A phenylalanine, set beside a valine and a leucine on a surface helix, marked the binding site on RNA 2',3'-cyclic phosphodiesterase from Paracoccaceae. A 73-residue minibinder faced this site mainly through its second and third helices and the loop that followed them.

Target sequence: MIRAFVAIPLPESVRSRLSVTQFLLPIARPVAPENFHLTLAFLGDQYEDRLEDLHHALERLRAPPFALEIGALGVFRGDRPRSVHATVRPEPALNHLQARIARAIDETGLRRDTRRFTPHVTLGRFGPEEGNAPALAKAMGEIGALSIPPFEVTEFALMRSLLRPDGAVHDALARYALRG

Starting binder sequence: MARRLGEAREWTDEEVEEFIRRLRERGYDVTPAIARVALRRLSEEDPDFTPEQAAAFFLDLLERVGGESFRAR

Co-folded model of the target and the binder:
């Protein structure tokens, strides 16, 4: 079985800027910057033949490239894993792409996380006490909106997550170009 | 001398401006608000940093991770 998800990889310039932002925040468990990404769908553990079916469906998906902009900082505390993240400014093309990917997953019979799509880039995770720490809230408020230039989304990827002794390693099983 | 959670050195306006000035000399531009956040985090690395030492440490970080977004315009 492979732990899998579908994501938009971030350009090096965006990952580098987010890495500096991450340093500025008092985060107990930072995400390794090479793992920063925008998740489109989380699949959990799946058999390889099931992922092959999804791969063929995703290869047929056609959508134009579009621009995204990272917005501000936020936290998840409730019905999602506790984390600090960068938000994404609203972009209808992103929601359309995500909806099509979700349909492809559903049509292949794979299970997925069906919570409302809230695009974000996770910078780190925290326990129940750490998320309420005044220092985190203060730093987030002082940083405010992130001034990261918009970037073009030209692909998405089917990703594998491997847990290793020194943390998670992500690699692409397949990449899918966005074309007009 | 482990740093205590939530405790940070207070930086004067003059120290913040010196930090900003040194970053600008190397081609980086940060607002005073970002500078204060950075200095608070840097005081957790070494509570005895002068503004010059904090700027040097932060510049080394920026150059290692490619801090393009903070370069002066």
């Amino acid at each position: 079985m492979i732990r899998a998800f579908v994501a938009i990889p971030l350009p090096e310039s965006v990952r580098s800027r987010l890495s500096v932002t991450q340093f500025l925040l008092p985060i107990a468990r930072p995400v390794a910057p090479e793992n920063f990404h925008l998740t489109l769908a989380f699949l959990g553990d799946q058999y390889e033949d099931r992922l092959e079916d999804l791969h063929h469906a995703l290869e047929r998906l056609r959508a134009p490239p579009f621009a995204l902009e990272i917005g501000a900082l936020g936290v998840f505390r409730g019905d999602r894993p506790r984390s600090v993240h960068a938000t994404v400014r609203p972009e209808p093309a992103l929601n359309h792409l995500q909806a099509r990917i979700a349909r492809a997953i559903d049509e292949t019979g794979l299970r997925r996380d069906t919570r409302r799509f809230t695009p974000h880039v996770t910078l780190g995770r925290f326990g129940p006490e750490e998320g309420n720490a005044p220092a985190l809230a203060k730093a987030m408020g002082e940083i405010g909106a992130l001034s990261i230039p918009p970037f073009e989304v030209t692909e998405f990827a089917l990703m594998r997550s491997l847990l290793r002794p020194d943390g998670a390693v992500h690699d692409a099983l397949a990449r899918y170009a966005l074309r007009g | 001398m482990a740093r205590r959670l939530g405790e940070a050195r207070e930086w004067t306006d003059e120290e913040v401006e010196e930090f900003i000035r040194r970053l600008r000399e190397r081609g980086y531009d940060v607002t005073p608000a970002i500078a204060r956040v950075a200095l608070r985090r840097l005081s957790e690395e070494d509570p005895d940093f002068t503004p010059e030492q904090a700027a040097a440490f932060f510049l080394d970080l920026l150059e290692r991770v490619g801090g393009e977004s903070f370069r002066a315009r």

All structures and binding outcomes came from computational models of the complex, and none was measured. Each variant was compared with the parent sequence, meaning the best design up to that point, and every substitution was in the binder.

The first variant was L62→Q + S69→Y. In the third helix, L62 had rested against target V20, while S69 in the following loop had hydrogen-bonded to target R17. Predicted binding was reduced. No reliable pose emerged, so neither substitution could be singled out, although polar glutamine seemed a poor partner for valine.

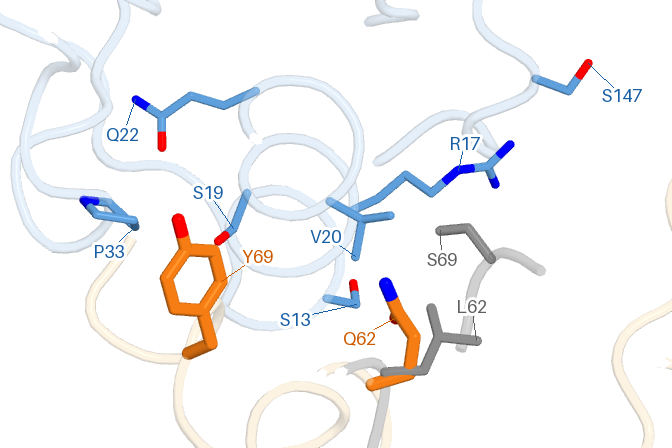
L62→Q + S69→Y laid onto the parent's pose near target R17 and V20, with old side chains gray, new ones orange and target residues blue. Only one of the repeated predictions is pictured each time, with dashes for its possible hydrogen bonds; the description keeps to bonds found in a majority of the models.

R41→F replaced a second-helix arginine that lay against target F23 and hydrogen-bonded to its backbone. The variant was predicted to bind worse and could not be placed with confidence. A phenyl ring can pack but cannot donate that hydrogen bond, which may explain the loss.

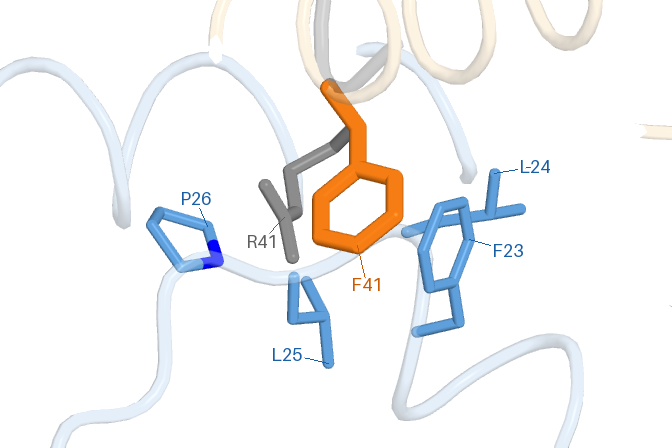
R41→F laid onto the parent's pose, with target F23, L24, L25 and P26.

S69→E changed only the loop serine that had bonded to target R17. Predicted binding was improved, and E69 entered the parent sequence. The glutamate stayed against R17 and formed a salt bridge with it. A negative charge probably suited this arginine better than a neutral hydroxyl did.

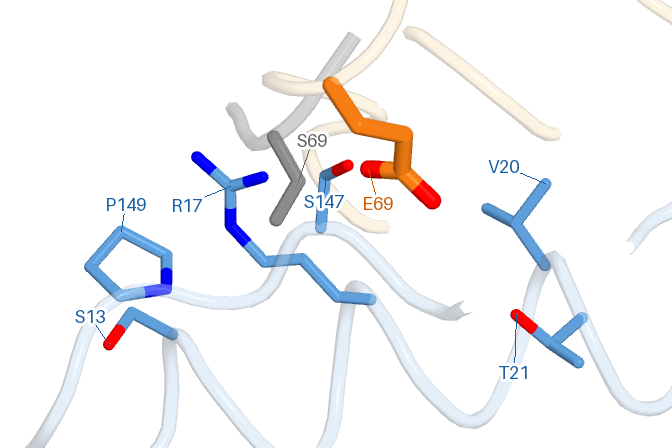
S69→E with target residues including R17, V20 and T21.

R41→Y put tyrosine in place of the arginine bonded to the backbone of target F23. This variant underperformed badly in silico and gave no dependable pose. Tyrosine can donate a hydrogen bond, but its rigid ring presumably could not position the donor as the flexible arginine had.

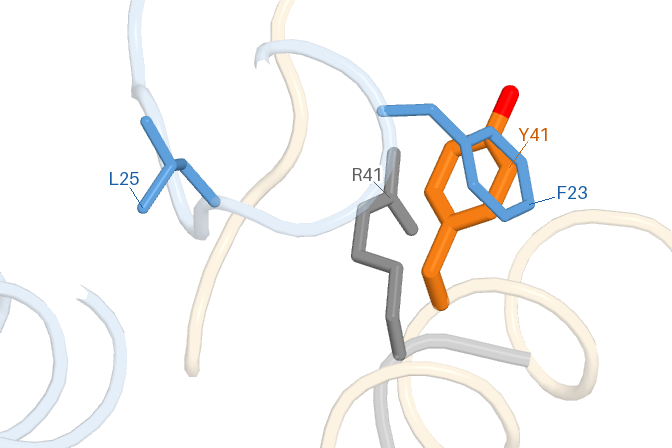
R41→Y beside target F23 and L25.

In the third helix, F58→I altered a residue that touched target F23 and L24. Predicted binding fell sharply, and the binder's placement became uncertain. Hydrophobicity alone was apparently insufficient: the shorter, branched isoleucine may have lacked the ring's reach and broad face.

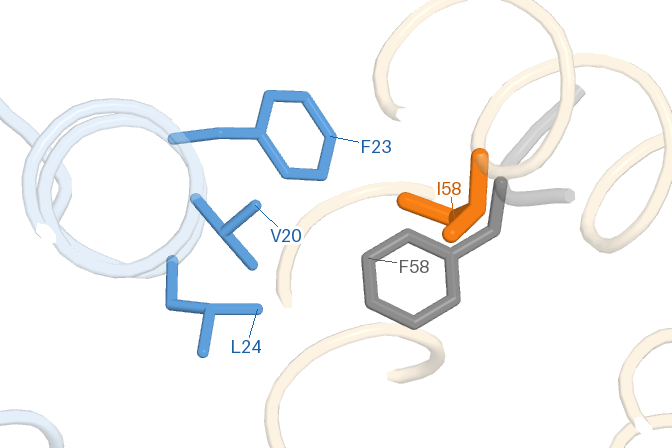
F58→I with target V20, F23 and L24.

V37→L lengthened a second-helix side chain that had contacted target L24 and E142. The modelled interface improved, and L37 was carried forward. The pose shifted, with leucine settling against target A139 and I143. Binder R3 gained a backbone-to-backbone hydrogen bond with target A28, and binder R41 reached target L24.

Meanwhile, binder F57 left target F23, and binder R40 lost its salt bridge to target E142 but escaped the like charge of target K138. The benefit may have come from this whole reseating as much as from leucine's own contacts.

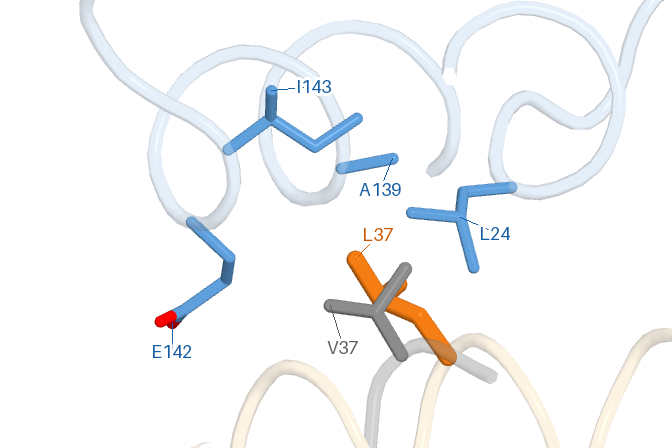
V37→L among target L24, A139, E142 and I143.

L42→I + F57→Y changed a second-helix leucine touching target F23 and a third-helix phenylalanine that now had no lasting target contact. The pair outperformed the parent sequence in silico and was kept. I42 and Y57 each lay against target F23. Renewed packing from position 57 was a possible cause, but this variant could not separate the substitutions.

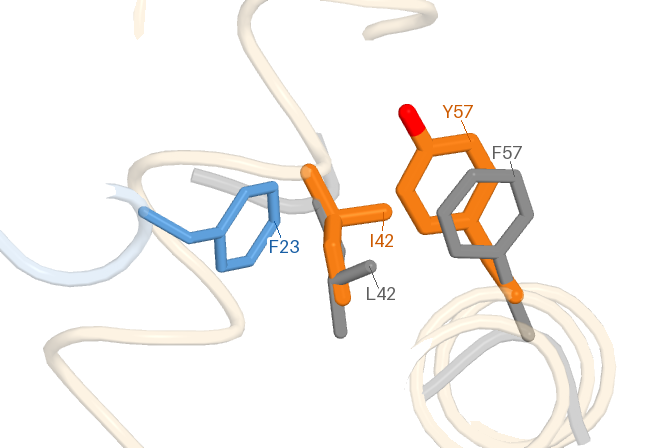
L42→I + F57→Y around target F23.

I34→R + I42→Q exchanged second-helix isoleucines that contacted target I143 and F23, respectively. The combination was predicted to be very harmful. Without a trustworthy pose, the new contacts were unknown. Placing charged or polar groups against nonpolar side chains was probably costly, though either substitution could have dominated.

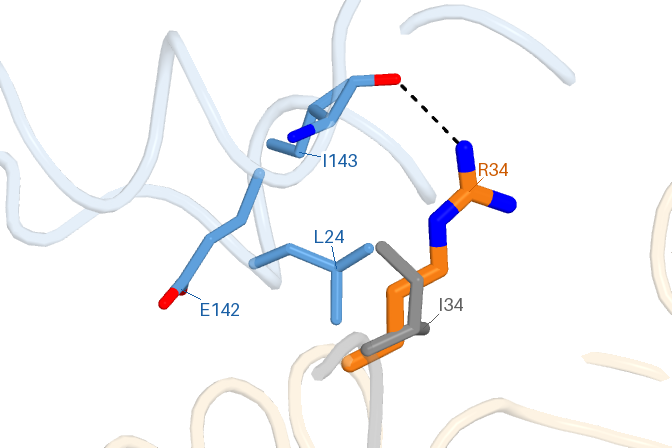
I34→R near target L24, E142 and I143.

In I42→A + V65→N, the isoleucine had touched target F23, and the valine, in the third helix, had touched target S16. This variant was predicted to bind better and became the parent sequence. A42 only grazed F23, while N65 hydrogen-bonded to target S16 and S19 and packed against S16 and V20. Binder L61, E68 and F70 gained contacts with target V20, R17 and L24, respectively. Matching an amide to the serines plausibly helped, although neither substitution was tested alone.

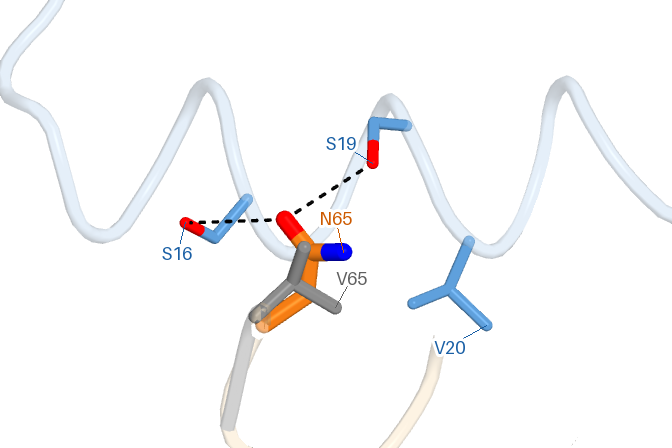
V65→N with target S16, S19 and V20.

I34→H + R40→I replaced the isoleucine against target I143 and a second-helix arginine that only brushed target P26. The modelled interface deteriorated. H34 bonded to the backbone of target E142 instead of packing against I143, and I40 found no steady partner. Binder R41 gained contact with target P26, but binder L61 left target V20, and N65 lost its bonds to the target serines. The new interactions apparently did not repay those losses, and the blame could not be divided between the substitutions.

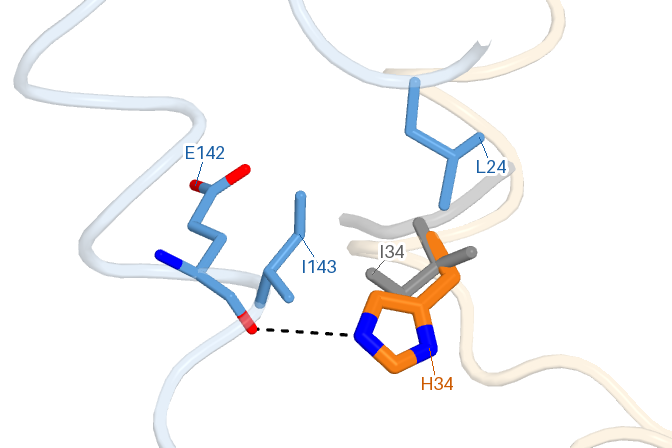
I34→H beside target L24, E142 and I143.

F70→V shortened the loop residue that covered target V20 and L24. Predicted binding was greatly reduced. The valine made no lasting target contact, the pose shifted, and binder L61 and N65 again lost their V20 packing and serine hydrogen bonds on the target. The large ring had probably steadied this end of the binder.

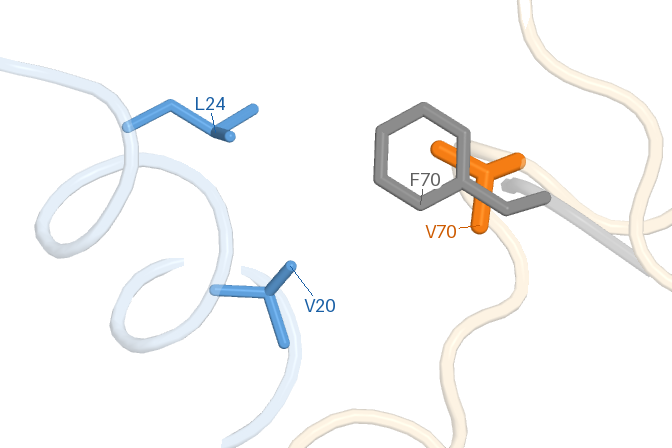
F70→V with target V20 and L24.

Y57→F removed the hydroxyl from a ring resting on target F23. Predicted binding was essentially unchanged, and the parent sequence retained Y57. Phenylalanine kept the F23 contact, although binder N65 lost its bond to target S19. The hydroxyl therefore seemed dispensable in this background, a caution against crediting it for the earlier paired gain.

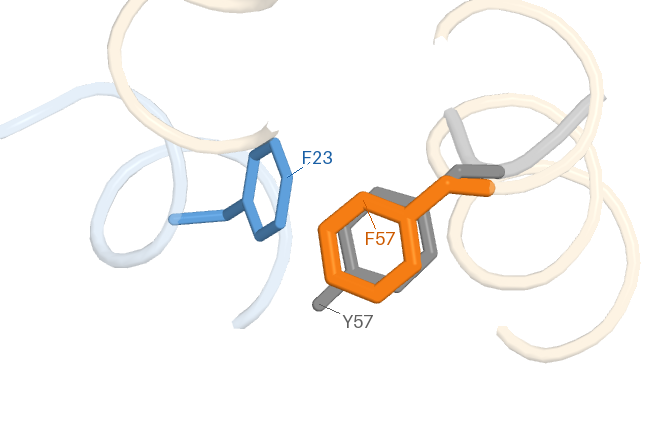
Y57→F next to target F23.

F58→K placed lysine where a ring had met target F23 and L24. The variant was predicted to bind far worse, and no credible pose resulted. Burying a charge there was probably unfavorable, and together with the isoleucine result this suggested a need for a large nonpolar side chain.

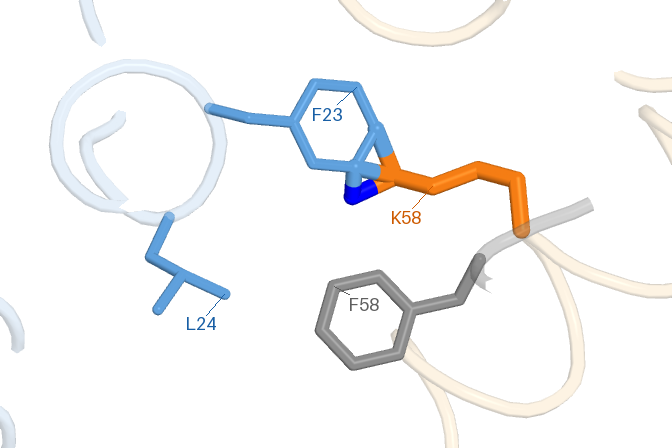
F58→K near target F23 and L24.

L37→V restored the starting residue at a position that by now contacted target L24, A139 and I143. The modelled interface deteriorated markedly. Valine kept L24 and A139 but touched target E142 in place of I143, while binder N65 lost its bond to target S16 and its packing against V20. As in the opposite substitution, leucine's extra reach appeared to seat the binder better.

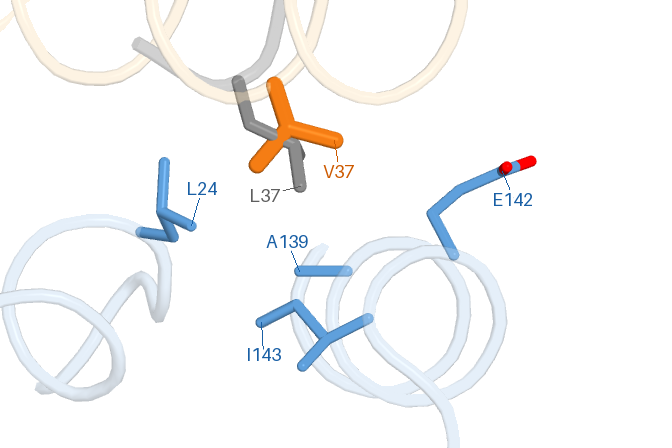
L37→V among target L24, A139, E142 and I143.

R41→F was tried in the current parent sequence, where the arginine touched target F23 and L24 and bonded to the F23 backbone. It underperformed by a wide margin in silico. F41 kept only the packing against F23. Binder Y57 and F58 lost contact with that target ring, and binder N65 lost its bond to target S16. All the aromatic replacements at position 41 thus pointed to a role for arginine's flexible reach and hydrogen-bonding tip.

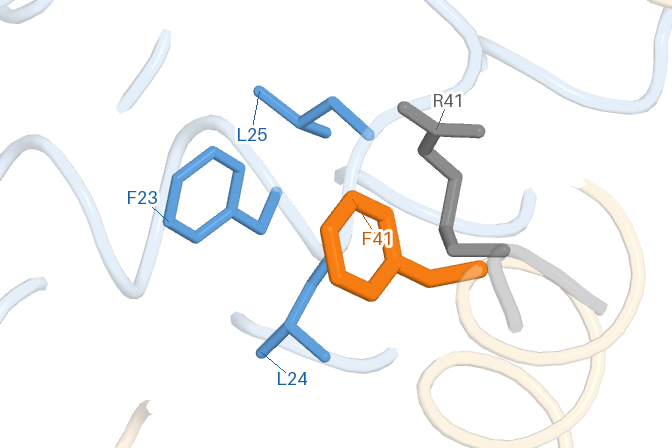
R41→F with target F23, L24 and L25.

The best design overall carried V37→L + L42→A + F57→Y + V65→N + S69→E. Its interface was modelled with confidence, and it was predicted to bind far better than the start.

Final binder sequence: MARRLGEAREWTDEEVEEFIRRLRERGYDVTPAIARLALRRASEEDPDFTPEQAAAYFLDLLERNGGEEFRAR

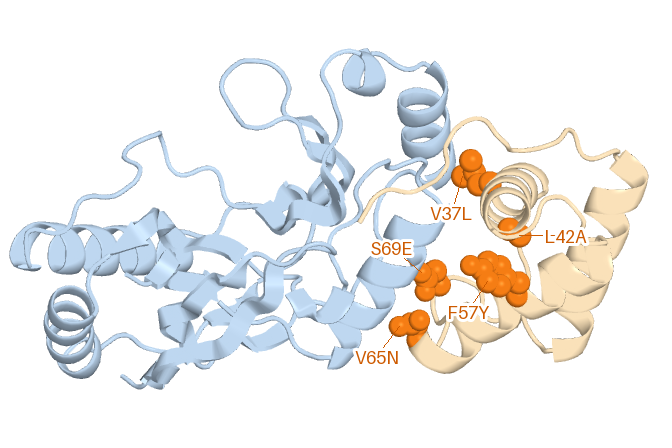
The final complex, with the target pale blue, the binder pale orange and side chains that differ from the start shown as orange spheres.

The predictions favored a binder that covered target V20, F23 and L24 with large nonpolar side chains: phenylalanine at 58 and 70, supported by L61, L62 and either tyrosine or phenylalanine at 57. Toward target I143, they favored leucine at 37 and, on the evidence of paired substitutions only, isoleucine at 34. Binder position 42 could be as small as alanine.

Around that core, the preferred polar residues each had a matching partner on the target: arginine at 41 for the F23 backbone, glutamate at 69 for R17, and probably asparagine at 65 for S16 and S19. The models argued against aromatic rings at 41, smaller side chains at 37, 58 or 70, a charge at 58 and, less certainly, polar residues at 34 or 62.